User: The target is the enamine deaminase RidA from Pseudomonadota: MTLQVFGTHPTVPLSAAVRAGDFIFLSGQVPFGPDGRLVGGDIETQTRQVLDNIRAALETAGAMLSDVVKATIWLTDPGDFARFNSVYGAYFDKAPPARSCVVSQLMVDACVEIEVIAYKPLPN
The starting binder is a nanobody, numbered sequentially along its chain: EVQLVESGGGQVETGGSLRLSCQASGSTFSKYDMAWFRQRPGKEREFVATITSVRGYTTYGSSVKGRFTISRDNAKSTVYLQMNSLKPEDTAVYYCYAFMYNSYSWGQGTQVTVSS
How does it sit on the target?

Model: All structures and outcomes here are computed predictions, untested by experiment. The binder's CDR3 lies between the target's N-terminal region and a helix: F99 touches target G7, A16, A56, A57 and T60, flanked by Y97, Y101 and Y104. D33 of CDR1 and T52 of CDR2 rest against target F6. Framework residues extend the interface to target E59, G62 and the C-terminal tail.

User: What does Y104D do in CDR3?

Model: The variant ranks far lower. Binder Y104 hydrogen-bonds to target N53 and lies against A56, whereas with aspartate the binder has no reliable placement. A short, charged side chain probably cannot replace the ring's reach or cover that helix surface.

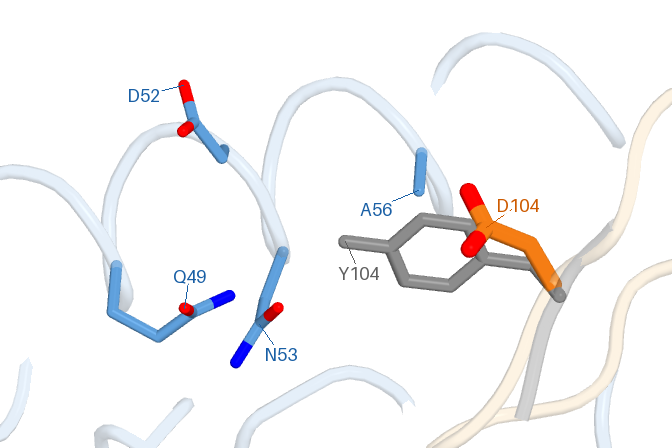
Y104D on the parent's pose near target N53 and A56, with the old side chain gray, the new one orange and target residues blue. Here and below, any dashes link polar atoms that lie close in one sampled model; some don't hold up in repeat predictions, and the text doesn't count them.

User: And T52L in CDR2?

Model: It comes out far behind in the prediction. Binder T52 rests against target F6, and leucine leaves the pose uncertain. Although leucine often suits an aromatic neighbour, it may be too bulky here.

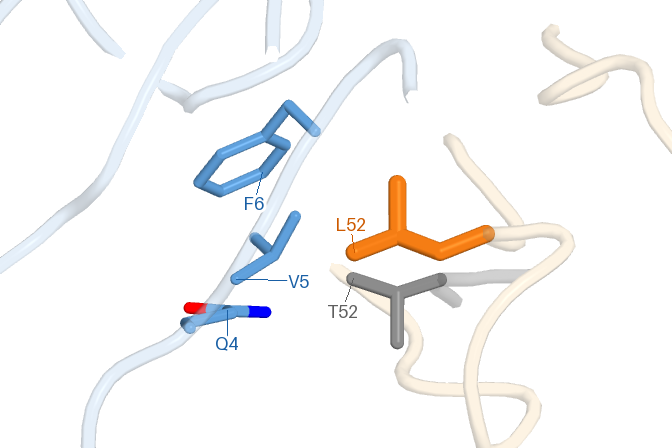
T52L beside target Q4, V5 and F6.

User: How does Y104I fare?

Model: It is a large predicted loss. Isoleucine gives up tyrosine's contacts with target N53 and A56 and only grazes P34. The binder shifts, making some new contacts, but its T59 and S62 lose their hold on target Q4, L122 and P123. Hydrophobicity alone seems insufficient at 104.

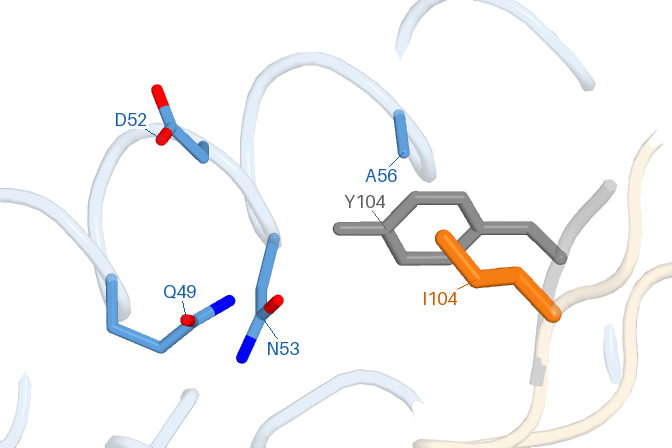
Y104I with target Q49, D52, N53 and A56.

User: What about D33Y/Y57N/Y104L?

Model: This combination ranks far lower, with no dependable pose. In the parent, D33 hydrogen-bonds to the target's G7 backbone, Y57 lies on target T2 and Q4, and Y104 holds target N53. With all three replaced, no single substitution can be blamed.

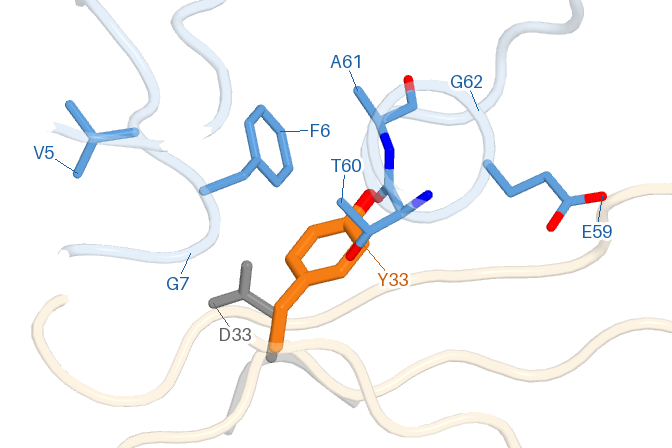
D33Y on the parent's pose, near target F6, G7 and T60.

User: What happens with N102G?

Model: It comes out ahead in the prediction and becomes the parent. Binder N102 sits against target F32, while glycine only brushes G33, P34 and G36. Contacts alone do not explain this; glycine may relieve crowding or let CDR3 turn more easily.

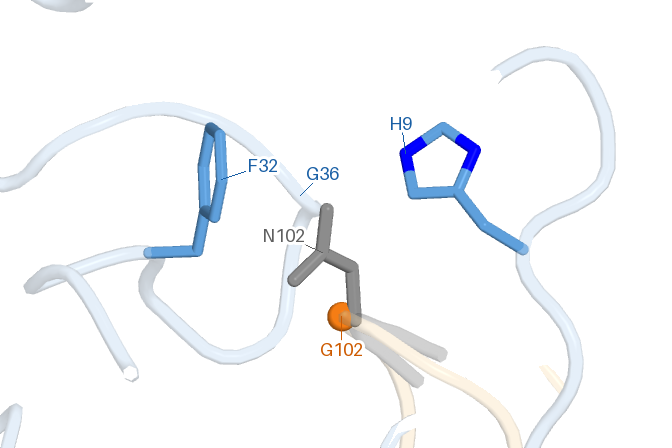
N102G near target H9, F32 and G36.

User: And Y57R/F99V/M100Q on that parent?

Model: The predicted loss is large, and the binder finds no trustworthy position. The variant replaces the binder's Y57 at target Q4, M100 at target P10 and F99 in the middle of the interface. Shrinking that central ring could leave a gap, but its effect is not isolated.

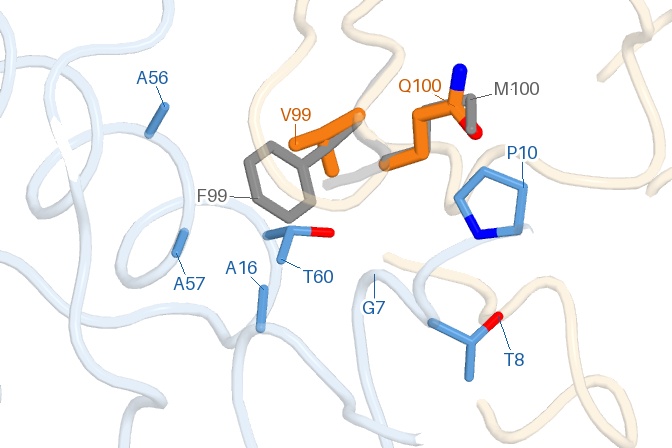
F99V/M100Q on the parent's pose, among target G7, P10, A16, A57 and T60.

User: Does K31E in CDR1 matter?

Model: The ranking is essentially unchanged, so the parent keeps K31. Neither lysine nor glutamate touches the target consistently, which probably explains why reversing the charge matters so little.

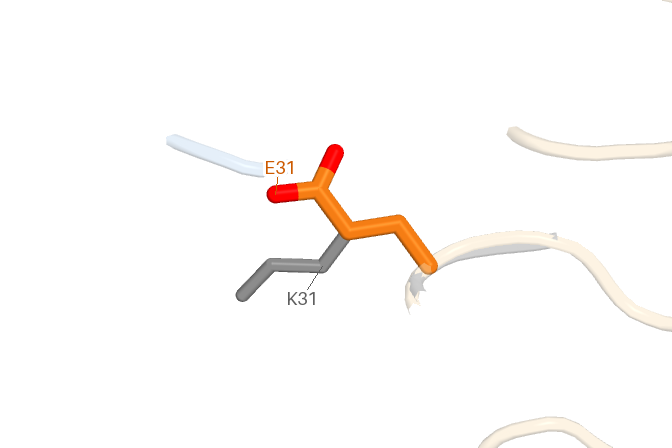
K31E, with no target residue close enough to be drawn.

User: What does F99Y give?

Model: A predicted gain, and it is carried forward. Tyrosine touches the same target residues as phenylalanine: G7, A16, A56, A57 and T60. The ring still suits these small residues, and the hydroxyl may improve the fit, though no new hydrogen bond from it accounts for the result.

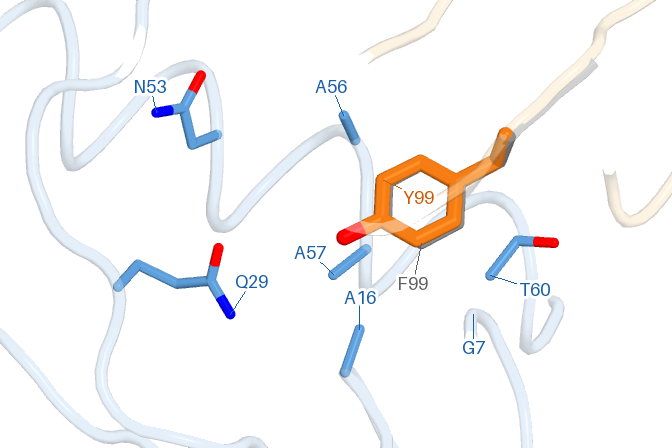
F99Y among target G7, A16, A56, A57 and T60.

User: How about D33N?

Model: It falls far behind in the prediction. In this parent, binder D33 touches target F6 and hydrogen-bonds to T60 and the G7 backbone; with asparagine, the pose is unreliable. The two are similar in size, so the site probably needs the carboxylate's charge or its paired acceptor oxygens.

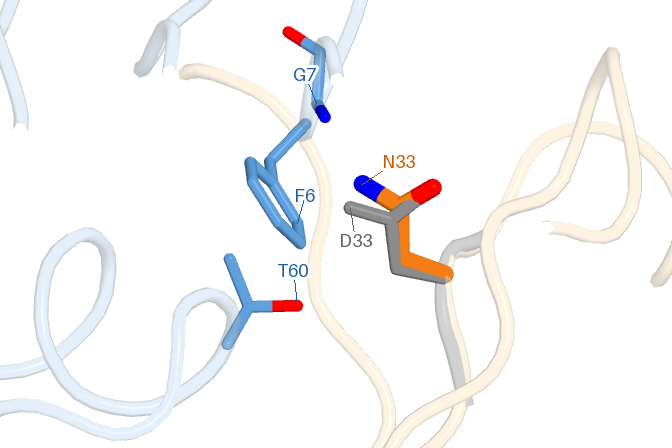
D33N on the parent's pose, beside target F6, G7 and T60.

User: What comes of Y97F/Y101I/Y104G?

Model: The variant ranks far lower. Binder F97 stays against the target helix but lacks the hydroxyl that bonds to the A56 backbone. I101 keeps target H9 and A16 while losing L14, F32 and a bond to the G28 backbone, and G104 makes no lasting contact. The binder's D33 bond to target T60 and W106 contact with target E59 also go. Any of these losses could contribute.

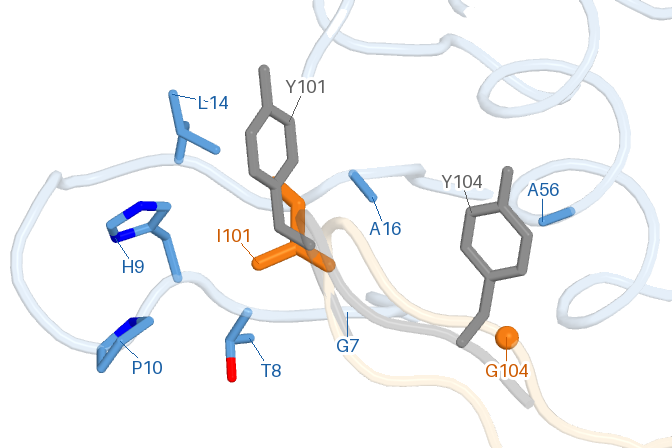
Y101I/Y104G with target H9, L14, A16 and A56.

User: And Y99L?

Model: That is a large predicted loss. Binder Y99 spans target G7, A16 and the helix, but leucine yields no settled pose. Since phenylalanine also supports the pose, this site appears to need a broad aromatic ring.

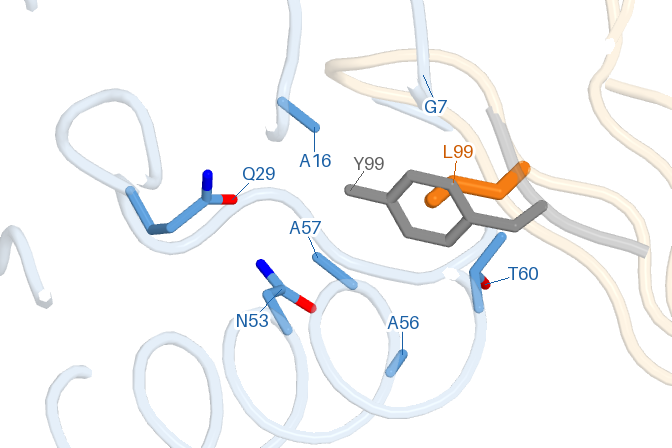
Y99L among target G7, A16, A56, A57 and T60.

User: What does V54D do in CDR2?

Model: It ranks about level with the parent and is not kept. Valine touches target T8 in this parent, and aspartate touches V5 instead. The position is probably exposed enough to accept a charge.

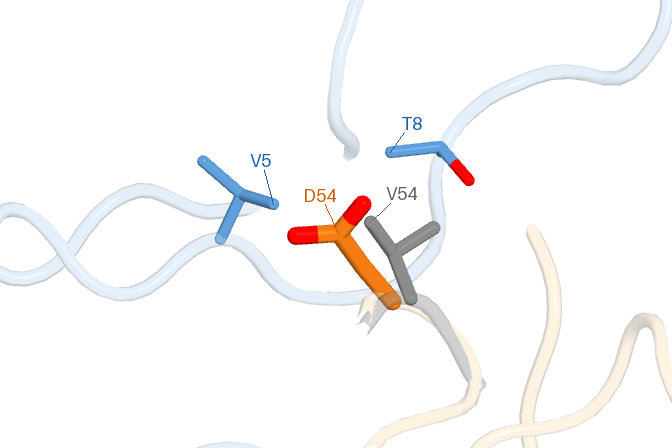
V54D near target V5 and T8.

User: What about K31E/V54D/Y57S?

Model: Together they rank higher and form the new parent. Binder E31 now reaches target P10, D54 trades target T8 for V5, and S57 keeps tyrosine's contact with target Q4 while adding a hydrogen bond to it. K31E and V54D each made little difference alone, which points toward serine, but Y57S is not tested separately and the gain may need the combination.

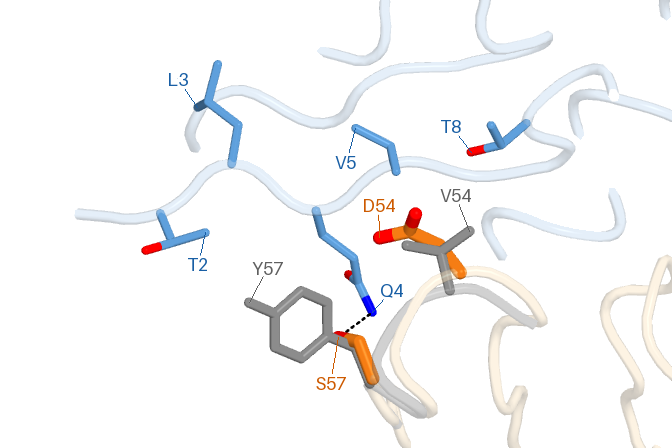
Y57S/V54D beside target Q4, V5 and T8.

User: How does D33Y/G102H/Y104H compare?

Model: It comes out far behind in the prediction, without a credible pose. It removes the binder carboxylate bonded to target G7 and T60, adds bulk near target F32 and replaces the tyrosine bonded to target N53. Each change is a plausible cause.

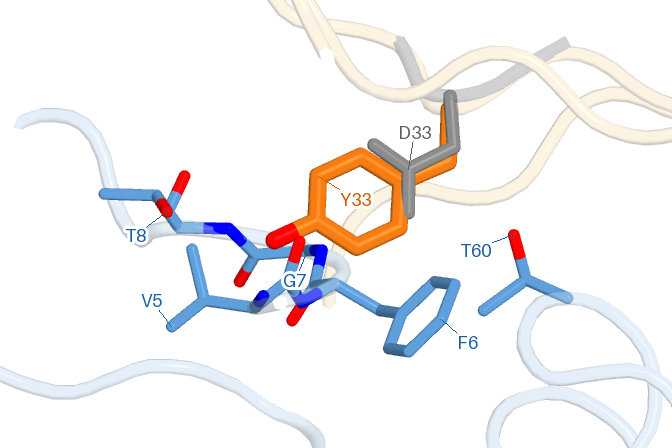
D33Y on the parent's pose, near target F6, G7 and T60.

User: And Y97R/Y99G/Y101W?

Model: The prediction puts it far lower, with the binder's placement uncertain. The parent's tyrosines cover the target from H9 and L14 across to the helix. Glycine probably empties the central site, while arginine and tryptophan may fit its edges poorly; their effects cannot be separated.

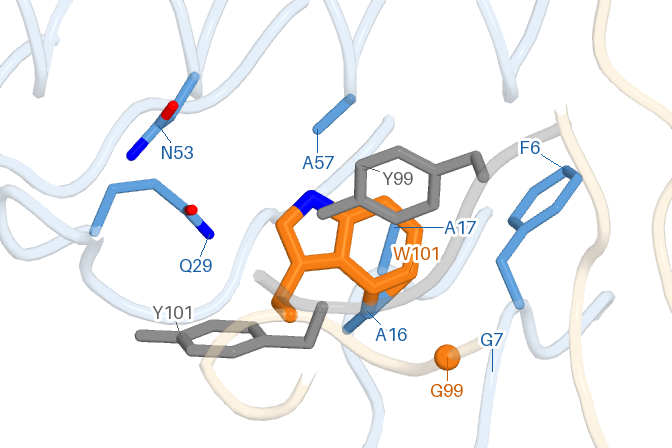
Y101W/Y99G with target G7, A16, Q29 and A57.

User: What does Y104L do by itself?

Model: It brings a large predicted loss. Leucine loses target N53 and only skims A56. New contacts from binder R55 to the target's L3 backbone and binder Y101 to target Q29 do not compensate. With aspartate and isoleucine also behind, position 104 seems to need tyrosine's ring, its hydroxyl or both.

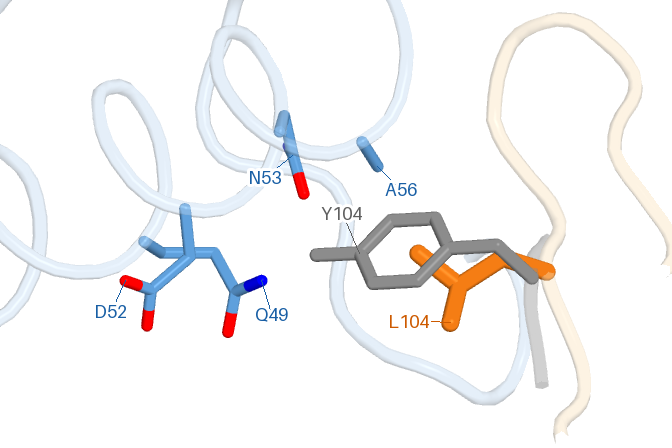
Y104L with target Q49, D52, N53 and A56.

User: What about S57R/Y97L/G102I?

Model: This variant ranks far lower. Binder R57 loses the bond to target Q4 and just brushes T2, L97 loses the bond to target A56 and grazes T60, and I102 presses against target F32. Binder R45 gains a salt bridge to target E59, but the D33 bond to target T60 and M100 contact with target P10 disappear. The new contacts apparently do not offset the lost ones.

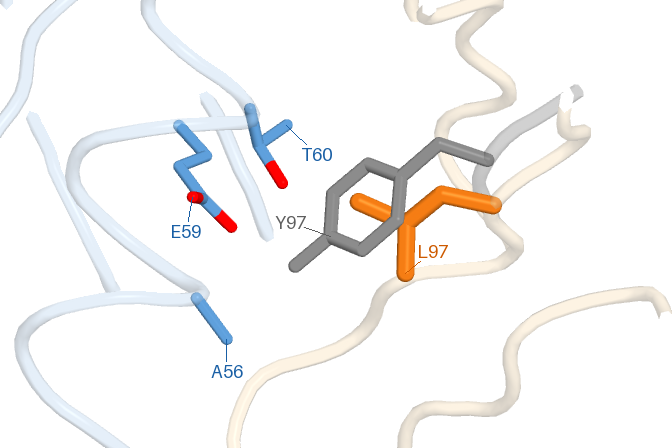
Y97L beside target A56, E59 and T60.

User: And Y101F?

Model: The prediction is roughly a tie, so Y101 stays. Phenylalanine keeps target H9, L14 and A16 and adds Q29, while losing F32 and the bond to the G28 backbone. Binder E31 also leaves target P10. The hydroxyl at 101 seems dispensable when the ring remains.

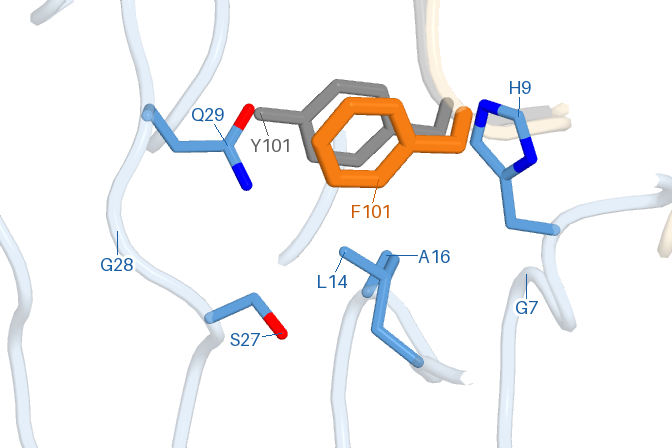
Y101F among target H9, L14, A16, G28 and Q29.

User: Which design is best overall, and what does this target want?

Model: The best carries K31E/V54D/Y57S/F99Y/N102G and ranks far higher than the start, with a confidently predicted interface: EVQLVESGGGQVETGGSLRLSCQASGSTFSEYDMAWFRQRPGKEREFVATITSDRGSTTYGSSVKGRFTISRDNAKSTVYLQMNSLKPEDTAVYYCYAYMYGSYSWGQGTQVTVSS

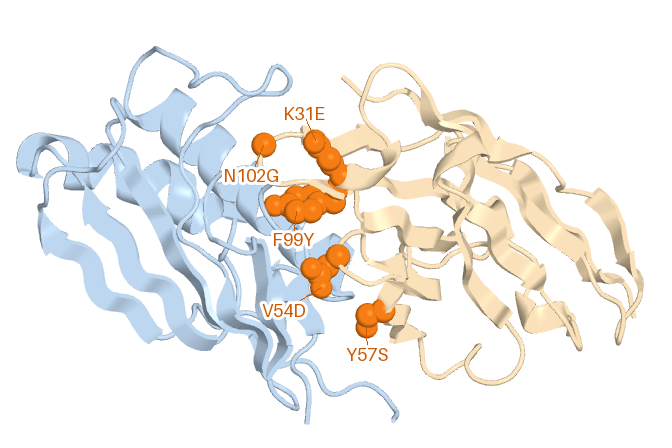
The final complex, with the target pale blue, the binder pale orange and side chains that differ from the start as orange spheres.

The predictions favor an aromatic CDR3 anchored by hydrogen bonds. Binder position 99 needs a ring, preferably tyrosine, between target G7, A16 and the helix. Position 104 favors tyrosine at target N53 and A56, while 101 accepts tyrosine or phenylalanine against target H9, L14 and A16. Y97, bonded to the target's A56 backbone, is worth keeping, though it is only ever changed alongside other positions.

Outside CDR3, the predictions favor aspartate at 33, bonded to target G7 and T60, and compact threonine at 52 against target F6. Glycine is preferred to asparagine at 102, and serine at 57 suits target Q4, at least together with E31 and D54. Positions 31 and 54 tolerate acidic side chains. The substitutions to avoid are those that put aliphatic residues at 99 or 104, aspartate at 104, leucine at 52 or even the closely related asparagine at 33.